Nanobody variants against a pilus assembly protein

The starting design is a nanobody modelled against a largely beta-strand surface of a pilus assembly protein from Enterobacterales.

Target sequence: MSLIFSRCFGVLAALLLAQHSYAGGLLTLSQAELTIPQQGHLPELVVENSGDATLYLDIQQQLLTNPGLQPETLIGVGHVESPSLLVTPSRLALGPGQKRTMQLRVLSQPETTQVWRITFRPQQNLNVITTGTTPIRTPLFISIGYGVVIYQIGSQS

Starting nanobody: QVQLQESGGGLVQAGGSLRLSCTTSGFTFPILDLSWFRQAPGEEREFVGAIDGVRGTTYYADSVKGRFTISRDNAKNTFYLQMNSLKTEDTAVYYCAAEDYFGSSGDGPDYWGQGTQVTVSS

The two are predicted to dock like this:
């Protein structure tokens, strides 16, 4: 009658091994969508590492040139001749539990509302949580970005 | 000690040129990104331009675009602001500033130089 004990030990061992699958950096973004008004306080975008390993990020800024159309056309801020917004830093390292407020620098007031995409690209395996979403639990061997949309309100709307 | 040091300010006639330098030292990582700001008396600090080493590009405020150029010399740990076609409204204290790769943030760049005075006479 020893077969029952072997099954109980196997189940406990599997549960202990499963706990290790969540190690690493965990990117948390305070907002997935921001609006910069013509006047008043700028919104805050906070980036956090909620994980247990250092998180290395490349941060890309792109202008959406065709809002509401498919396929989306995006150009890097470095290819925009007179950009109205600059988001910094473009690189960031966050230790476990560290936060960083991104700098939103208004360079000019646009005539029409501009739609910016800010993409946070982790340089190692991580899980990602956006406010109100479930984290992604897959190993990343290629650079996958996590996006924030910024609406910069134009003077003509 | 982490330091940013501006130099090259002075008095210049309208239409003239100046080159400001920002020498960086004491950082544990190379500075790839740097911003220039200016502040005239009684005014808020104003963004002038930035260099983004990751994207390989420069950015300028509309008020200086086409007249000012930012560059860097990695061998000297120095960034430059070339100011051409200077106007009396360019009169200000000019600051270089950098963001820390690991530092805190929330109110702007983490490190600032002491500033250098630029005065443009008519």
């Amino acid at each position: 009658m020893s077969l029952i004990f072997s099954r109980c030990f196997g189940v406990l061992a599997a549960l202990l091994l499963a706990q290790h699958s969540y190690a690493g950096g965990l990117l948390t973004l305070s907002q997935a969508e921001l609006t910069i008004p013509q006047q008043g306080h700028l919104p805050e975008l906070v980036v956090e590492n909620s994980g247990d390993a250092t998180l290395y990020l490349d941060i890309q800024q792109q202008l959406l040139t065709n809002p509401g159309l498919q396929p989306e056309t995006l150009i890097g801020v470095g290819h925009v001749e007179s950009p109205s917004l600059l988001v910094t830093p473009s690189r960031l390292a966050l230790g476990p539990g560290q936060k960083r407020t991104m700098q939103l620098r208004v360079l000019s007031q646009p005539e029409t509302t501009q739609v910016w995409r800010i993409t946070f690209r982790p340089q190692q395996n991580l899980n990602v949580i956006t406010t109100g979403t479930t984290p992604i639990r897959t190993p990343l061997f290629i650079s996958i970005g996590y996006g924030v949309v910024i609406y910069q309100i134009g003077s003509q709307s | 000690q982490v330091q940013l040091q501006e130099s090259g300010g002075g008095l210049v006639q309208a239409g003239g040129s100046l080159r400001l330098s920002c020498t960086t030292s004491g950082f544990t990582f190379p500075i790839l990104d740097l911003s220039w700001f200016r502040q005239a008396p009684g005014e808020e600090r104003e963004f002038v331009g930035a260099i983004d080493g990751v994207r390989g590009t420069t950015y300028y405020a509309d008020s200086v675009k086409g007249r000012f150029t930012i560059s860097r010399d990695n061998a000297k740990n120095t960034f430059y602001l070339q100011m051409n076609s200077l106007k009396t409204e360019d009169t200000a204290v000019y600051y270089c500033a950098a963001e820390d790769y690991f530092g805190s943030s929330g109110d702007g760049p983490d490190y600032w130089g002491q500033g250098t005075q630029v005065t443009v006479s008519s």

Numbering runs sequentially along each chain, without an antibody scheme. All structures here are computed, and every verdict on binding comes from a prediction rather than a measurement.

In the binder's first binding loop, CDR1, Leu32 rests against target Arg91 and Asp33 hydrogen-bonds to target Ser90. CDR2 stretches from those target residues to a helix at Val77 and Gly78. CDR3 follows the target from Thr88 to Ala93 and also reaches its Arg100, while the binder's framework residues Phe37 and Phe47 lie against target Arg105. Each trial makes a swap in the template, the best design so far, which at first is the starting design.

What happens with glutamate in place of Phe102, in the binder's CDR3?

Prediction: The swap is expected to hurt. Phenylalanine lies against target Ala93, and the glutamate variant has no reliable pose. A charged group is probably a poor substitute for a ring covering a nonpolar methyl group.

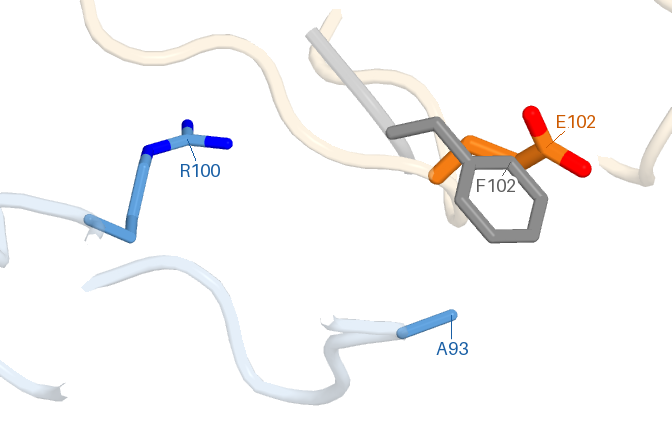
Glutamate (orange) in place of binder Phe102 (gray), with target Ala93 and Arg100 in blue. The close-ups each come from a single predicted structure, whose polar contacts are dashed; only those that persist from model to model count as bonds in the text.

How does threonine in place of Ser104, also in CDR3, compare?

Prediction: It scores level with the template, which is kept. Serine only grazes target Arg100, and threonine just brushes target Lys99 and Arg100. Such a marginal position seems to accept either small polar side chain.

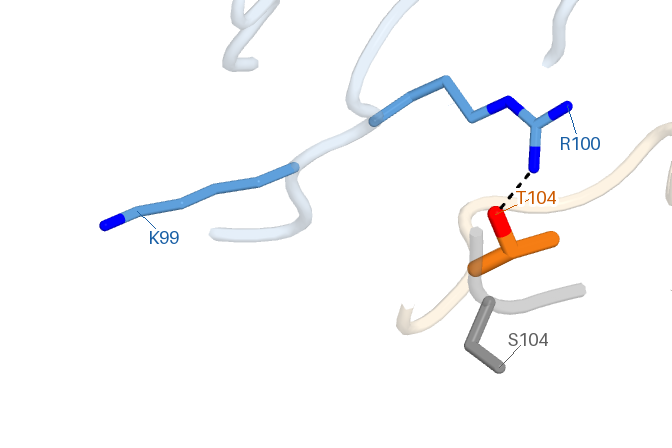
Threonine in place of binder Ser104, with target Lys99 and Arg100.

What about asparagine in place of Gly103, one step earlier in that loop?

Prediction: This variant scores far below the template. Glycine hardly meets target Arg100, so lost contact does not explain why the binder can no longer be placed reliably. The loop may need glycine's small size or its unusual backbone angles.

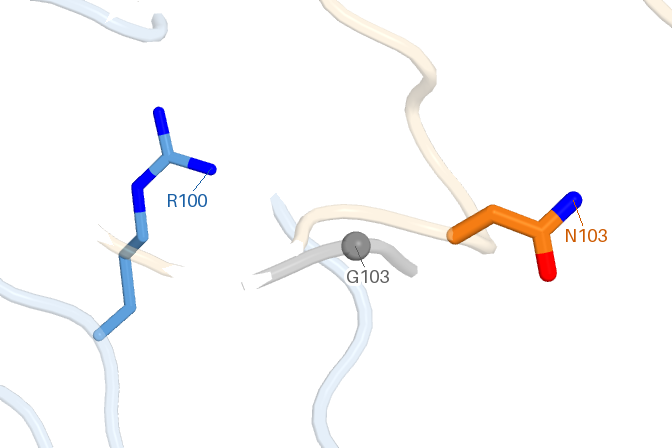
Asparagine in place of binder Gly103, with target Arg100.

What does arginine in place of Glu99 do to CDR3?

Prediction: It is expected to hurt badly. Glutamate hydrogen-bonds to target Thr88 and touches target Pro89, whereas arginine leaves the pose uncertain. A longer, positive side chain cannot accept that bond and may be repelled by this arginine-rich face of the target.

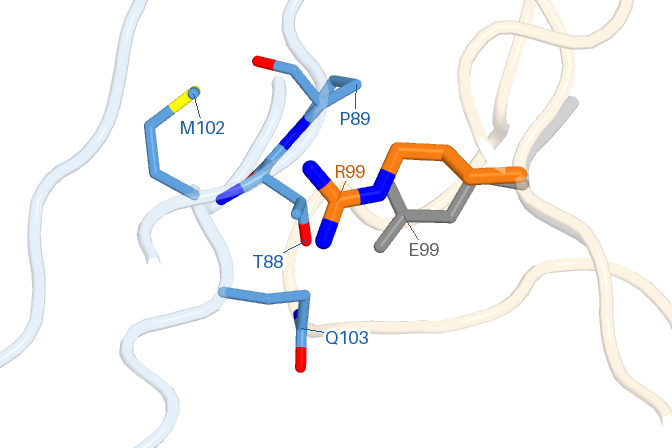
Arginine in place of binder Glu99, overlaid on the template's pose, with target Thr88, Pro89, Met102 and Gln103.

How does the binder fare with phenylalanine in place of Tyr101, in CDR3?

Prediction: It scores below the template. Tyrosine lies along target Arg91, Leu92 and Ala93, pairing backbone to backbone with Ala93. Phenylalanine lacks only the hydroxyl yet gives no dependable pose, suggesting that this group matters, though the contacts do not show how.

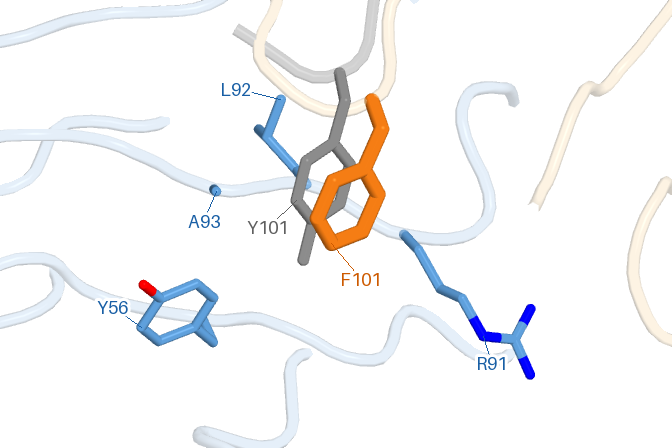
Phenylalanine in place of binder Tyr101, with target Tyr56, Arg91, Leu92 and Ala93.

In CDR2, what follows from threonine in place of Tyr59?

Prediction: The swap is expected to hurt. Tyrosine spans a largely nonpolar patch of target Val77, Gly78, Pro83 and Leu86. The threonine variant's placement is unsure, and its short, branched side chain probably cannot cover the same area.

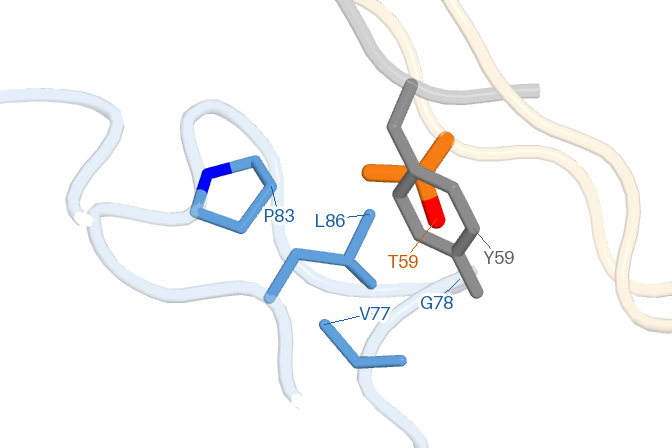
Threonine in place of binder Tyr59, with target Val77, Gly78, Pro83 and Leu86.

Back in CDR3, where does glutamate in place of Tyr101 rank?

Prediction: It scores far below the template. No trustworthy pose remains to replace tyrosine's fit along target Arg91 to Ala93. Although glutamate could in principle pair with the arginine, losing the ring as well as the hydroxyl appears to cost much more.

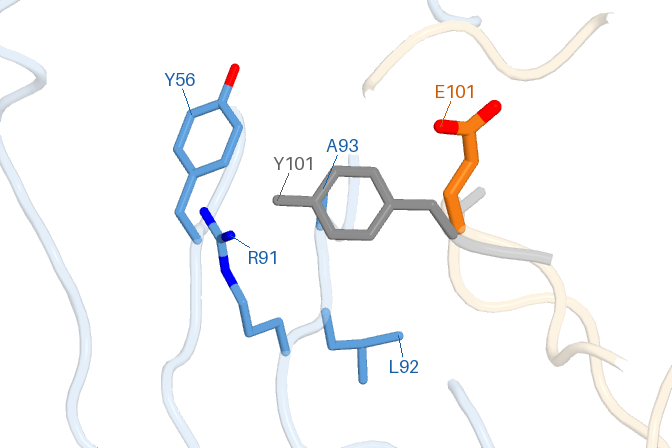
Glutamate in place of binder Tyr101, with target Tyr56, Arg91, Leu92 and Ala93.

What is the effect of aspartate in place of Ser104, in the same loop?

Prediction: This trial scores below the template. Serine makes only glancing contact with target Arg100, and the aspartate variant cannot be positioned with confidence. An acid might seem suited to target Lys99 and Arg100, so the contacts leave this result unexplained.

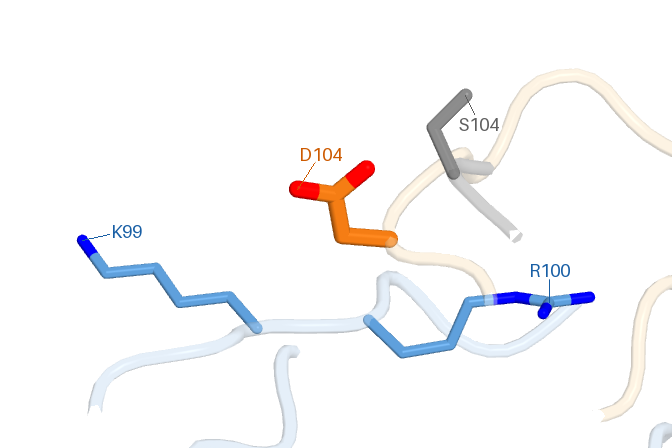
Aspartate in place of binder Ser104, with target Lys99 and Arg100.

How does CDR2 respond to tyrosine in place of Arg55?

Prediction: The swap is expected to hurt. Arginine skims target Ile59, Gln60 and Ser90, while tyrosine gives an uncertain pose. Those light contacts explain little, but a flexible positive side chain may suit the neighbourhood of target Asp58 better than a rigid ring.

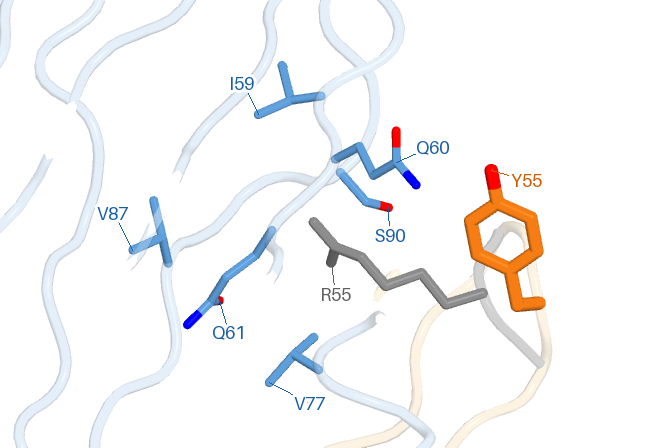
Tyrosine in place of binder Arg55, with target Ile59, Gln60, Gln61 and Ser90.

What comes of histidine in place of Thr57, further along CDR2?

Prediction: It scores above the template and is carried forward. Both side chains rest on target Gly78, in the helix. Glycine leaves the backbone exposed, and a flat imidazole ring may cover that surface more fully than threonine does.

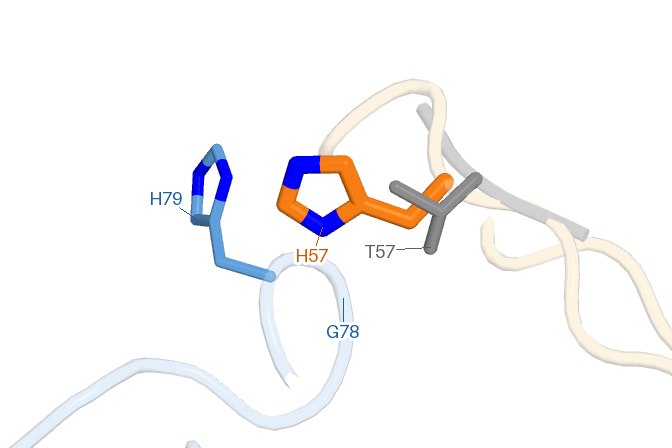
Histidine in place of binder Thr57, with target Gly78 and His79.

With His57 in the template, what does tryptophan in place of Tyr101 do in CDR3?

Prediction: It is expected to hurt severely. Tyrosine fits along target Arg91 to Ala93, but tryptophan yields no convincing pose. Its larger ring system may crowd the backbone pairing. Taken with phenylalanine and glutamate, this suggests a site that favors both tyrosine's size and its hydroxyl.

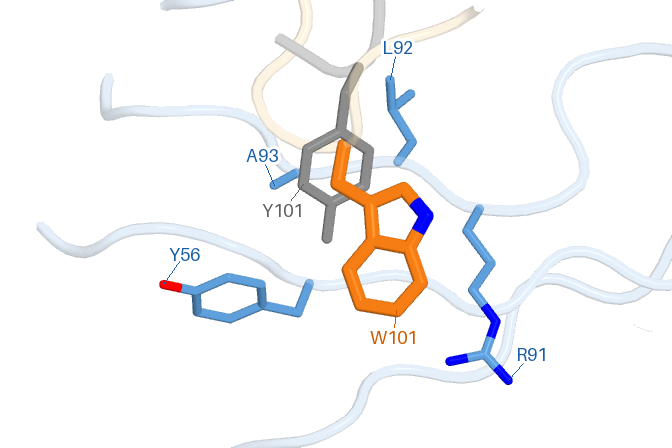
Tryptophan in place of binder Tyr101, with target Tyr56, Arg91, Leu92 and Ala93.

Where does lysine in place of Ser104, in CDR3, leave the design?

Prediction: It scores about the same, and the template keeps serine. Either side chain only brushes target Lys99 and Arg100, perhaps too lightly for lysine's like charge to matter. Elsewhere, binder Asp33 gains contact with target Pro89, with no evident benefit.

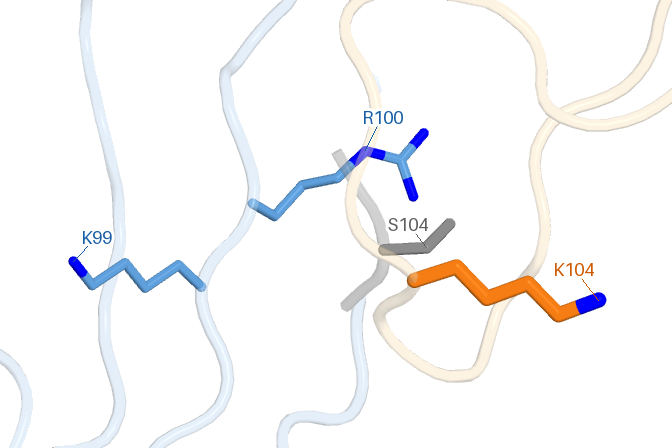
Lysine in place of binder Ser104, with target Lys99 and Arg100.

In CDR1, what happens with valine in place of Leu32?

Prediction: The variant scores far above the template and replaces it. Leucine leans on target Arg91, whereas valine sits against target Pro89. Binder Asp33 trades its hydrogen bond to target Ser90 for contact with target Thr88 and a salt bridge to target Arg105. That arginine also gains a hydrogen bond from binder Ser35 and loses touch with binder Phe37, while binder Glu99 loses its hydrogen bond to Thr88. The shorter side chain may let the binder settle differently, though no single contact can be credited.

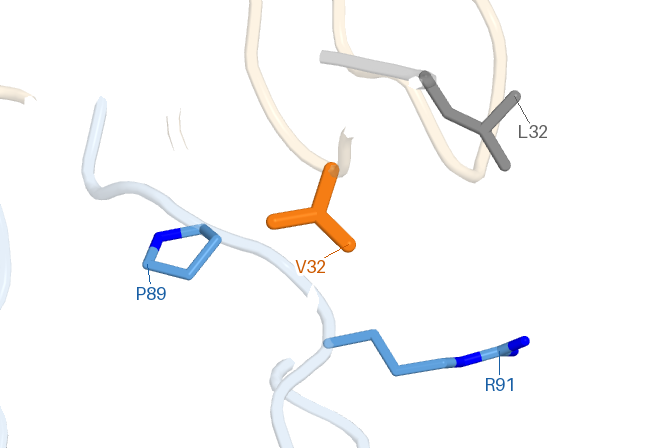
Valine in place of binder Leu32, with the old binder overlaid on the new pose and target Pro89 and Arg91 drawn.

Next to the binder's Val32, what does asparagine in place of Asp33 do?

Prediction: It is expected to help, and it joins the template. Asparagine stays against target Thr88 but gives up the salt bridge to target Arg105. Binder Phe37 returns to that arginine, and binder Glu99 gains a hydrogen bond to Thr88 and contact with target Pro89. Hydrogen bonds from binder Ser35, Arg55 and Gly103 to target Arg105, Ile59 and Arg100, respectively, disappear. A neutral amide may be easier to bury here than an acid, even an acid with a charged partner.

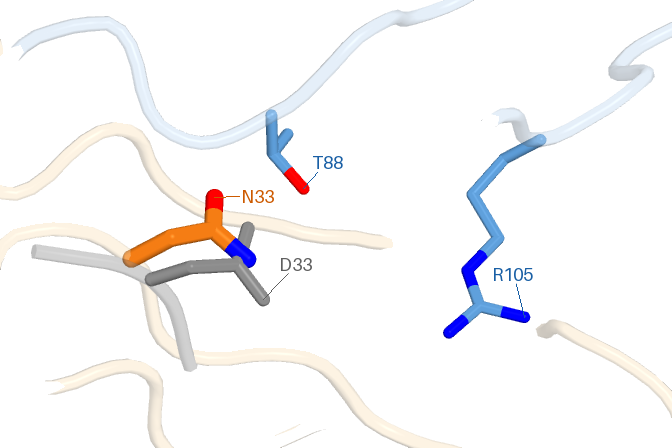
Asparagine in place of binder Asp33, with target Thr88 and Arg105.

How does methionine in place of Tyr59 fare in CDR2?

Prediction: It scores far below the template. Tyrosine covers target Val77, Gly78, Pro83 and Leu86, and in this template also hydrogen-bonds to the Gly78 backbone. Methionine gives no reliable pose, suggesting that a flexible nonpolar chain cannot stand in for a flat ring.

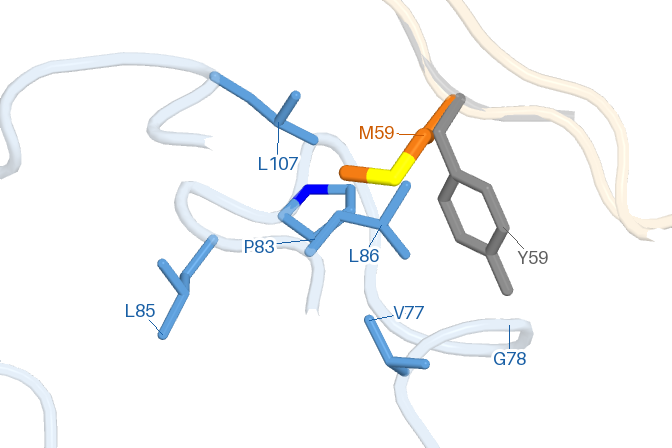
Methionine in place of binder Tyr59, overlaid on the template's pose, with target Val77, Gly78, Pro83 and Leu86.

And what of phenylalanine in place of the binder's Tyr59?

Prediction: Little change is expected, and the template keeps tyrosine. Phenylalanine covers the same patch without the hydrogen bond to target Gly78. Binder Gly103 gains a backbone hydrogen bond to target Arg100, and binder Glu99 loses contact with target Pro89. Set beside threonine and methionine, this points to the ring as the important feature.

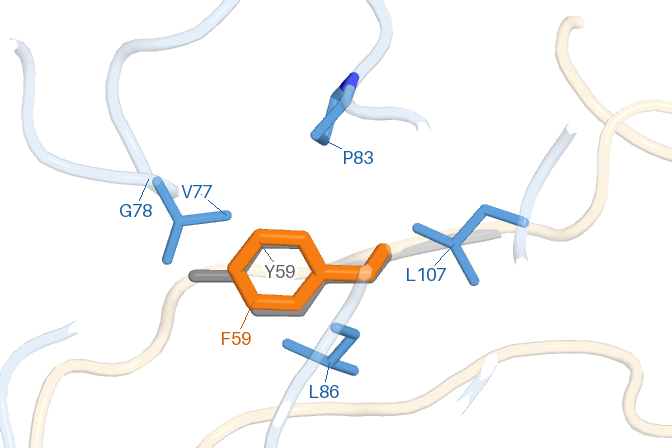
Phenylalanine in place of binder Tyr59, with target Val77, Gly78, Pro83, Leu86 and Leu107.

In CDR3, what results from leucine in place of Glu99?

Prediction: The swap is expected to hurt greatly. Here glutamate touches target Thr88 and Pro89, hydrogen-bonds to Thr88 and forms a salt bridge with target Arg100. Leucine can supply neither polar interaction, and its pose is uncertain. Since arginine also scores poorly, the position probably needs a negative hydrogen-bond acceptor.

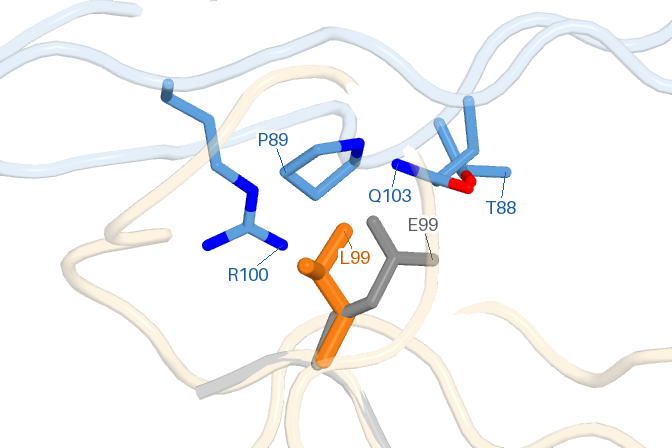
Leucine in place of binder Glu99, overlaid on the template's pose, with target Thr88, Pro89, Arg100 and Gln103.

The best design of the series carries Val32, Asn33 and His57. It scores far above the starting design, and its interface is predicted with confidence.

Final nanobody: QVQLQESGGGLVQAGGSLRLSCTTSGFTFPIVNLSWFRQAPGEEREFVGAIDGVRGHTYYADSVKGRFTISRDNAKNTFYLQMNSLKTEDTAVYYCAAEDYFGSSGDGPDYWGQGTQVTVSS

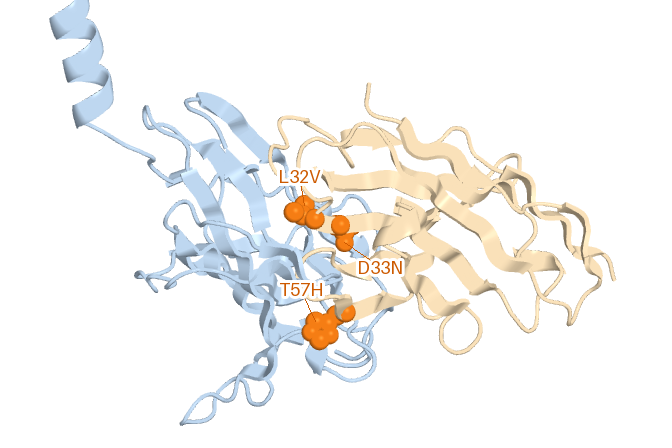
The whole final complex, with the target pale blue, the binder pale orange and side chains that differ from the start as orange spheres.

Against this target, the predictions favor aromatic side chains in both CDR2 and CDR3. Binder position 59 takes tyrosine or phenylalanine over target Val77, Gly78, Pro83 and Leu86, with binder His57 alongside on Gly78. Binder position 101 is stricter, preferring tyrosine along the target strand from Arg91 to Ala93, while binder Phe102 covers target Thr54 and Ala93.

Among polar contacts, they favor binder Glu99 facing target Thr88 and Arg100, and binder Arg55, which in the final model pairs with target Asp58 and hydrogen-bonds to target Ser90 despite the like charge of target Arg91 nearby. In CDR1 they favor a compact valine at 32 and a neutral asparagine at 33, against target Pro89 and Thr88. Binder position 103 is best left as glycine, while 104 tolerates serine, threonine or lysine.

The swaps to avoid in the binder, all expected to weaken binding, are those that remove the ring at 59, replace Tyr101 even with another aromatic, reverse or remove the charge at 99, or introduce tyrosine at 55, asparagine at 103, or an acid at 102 or 104.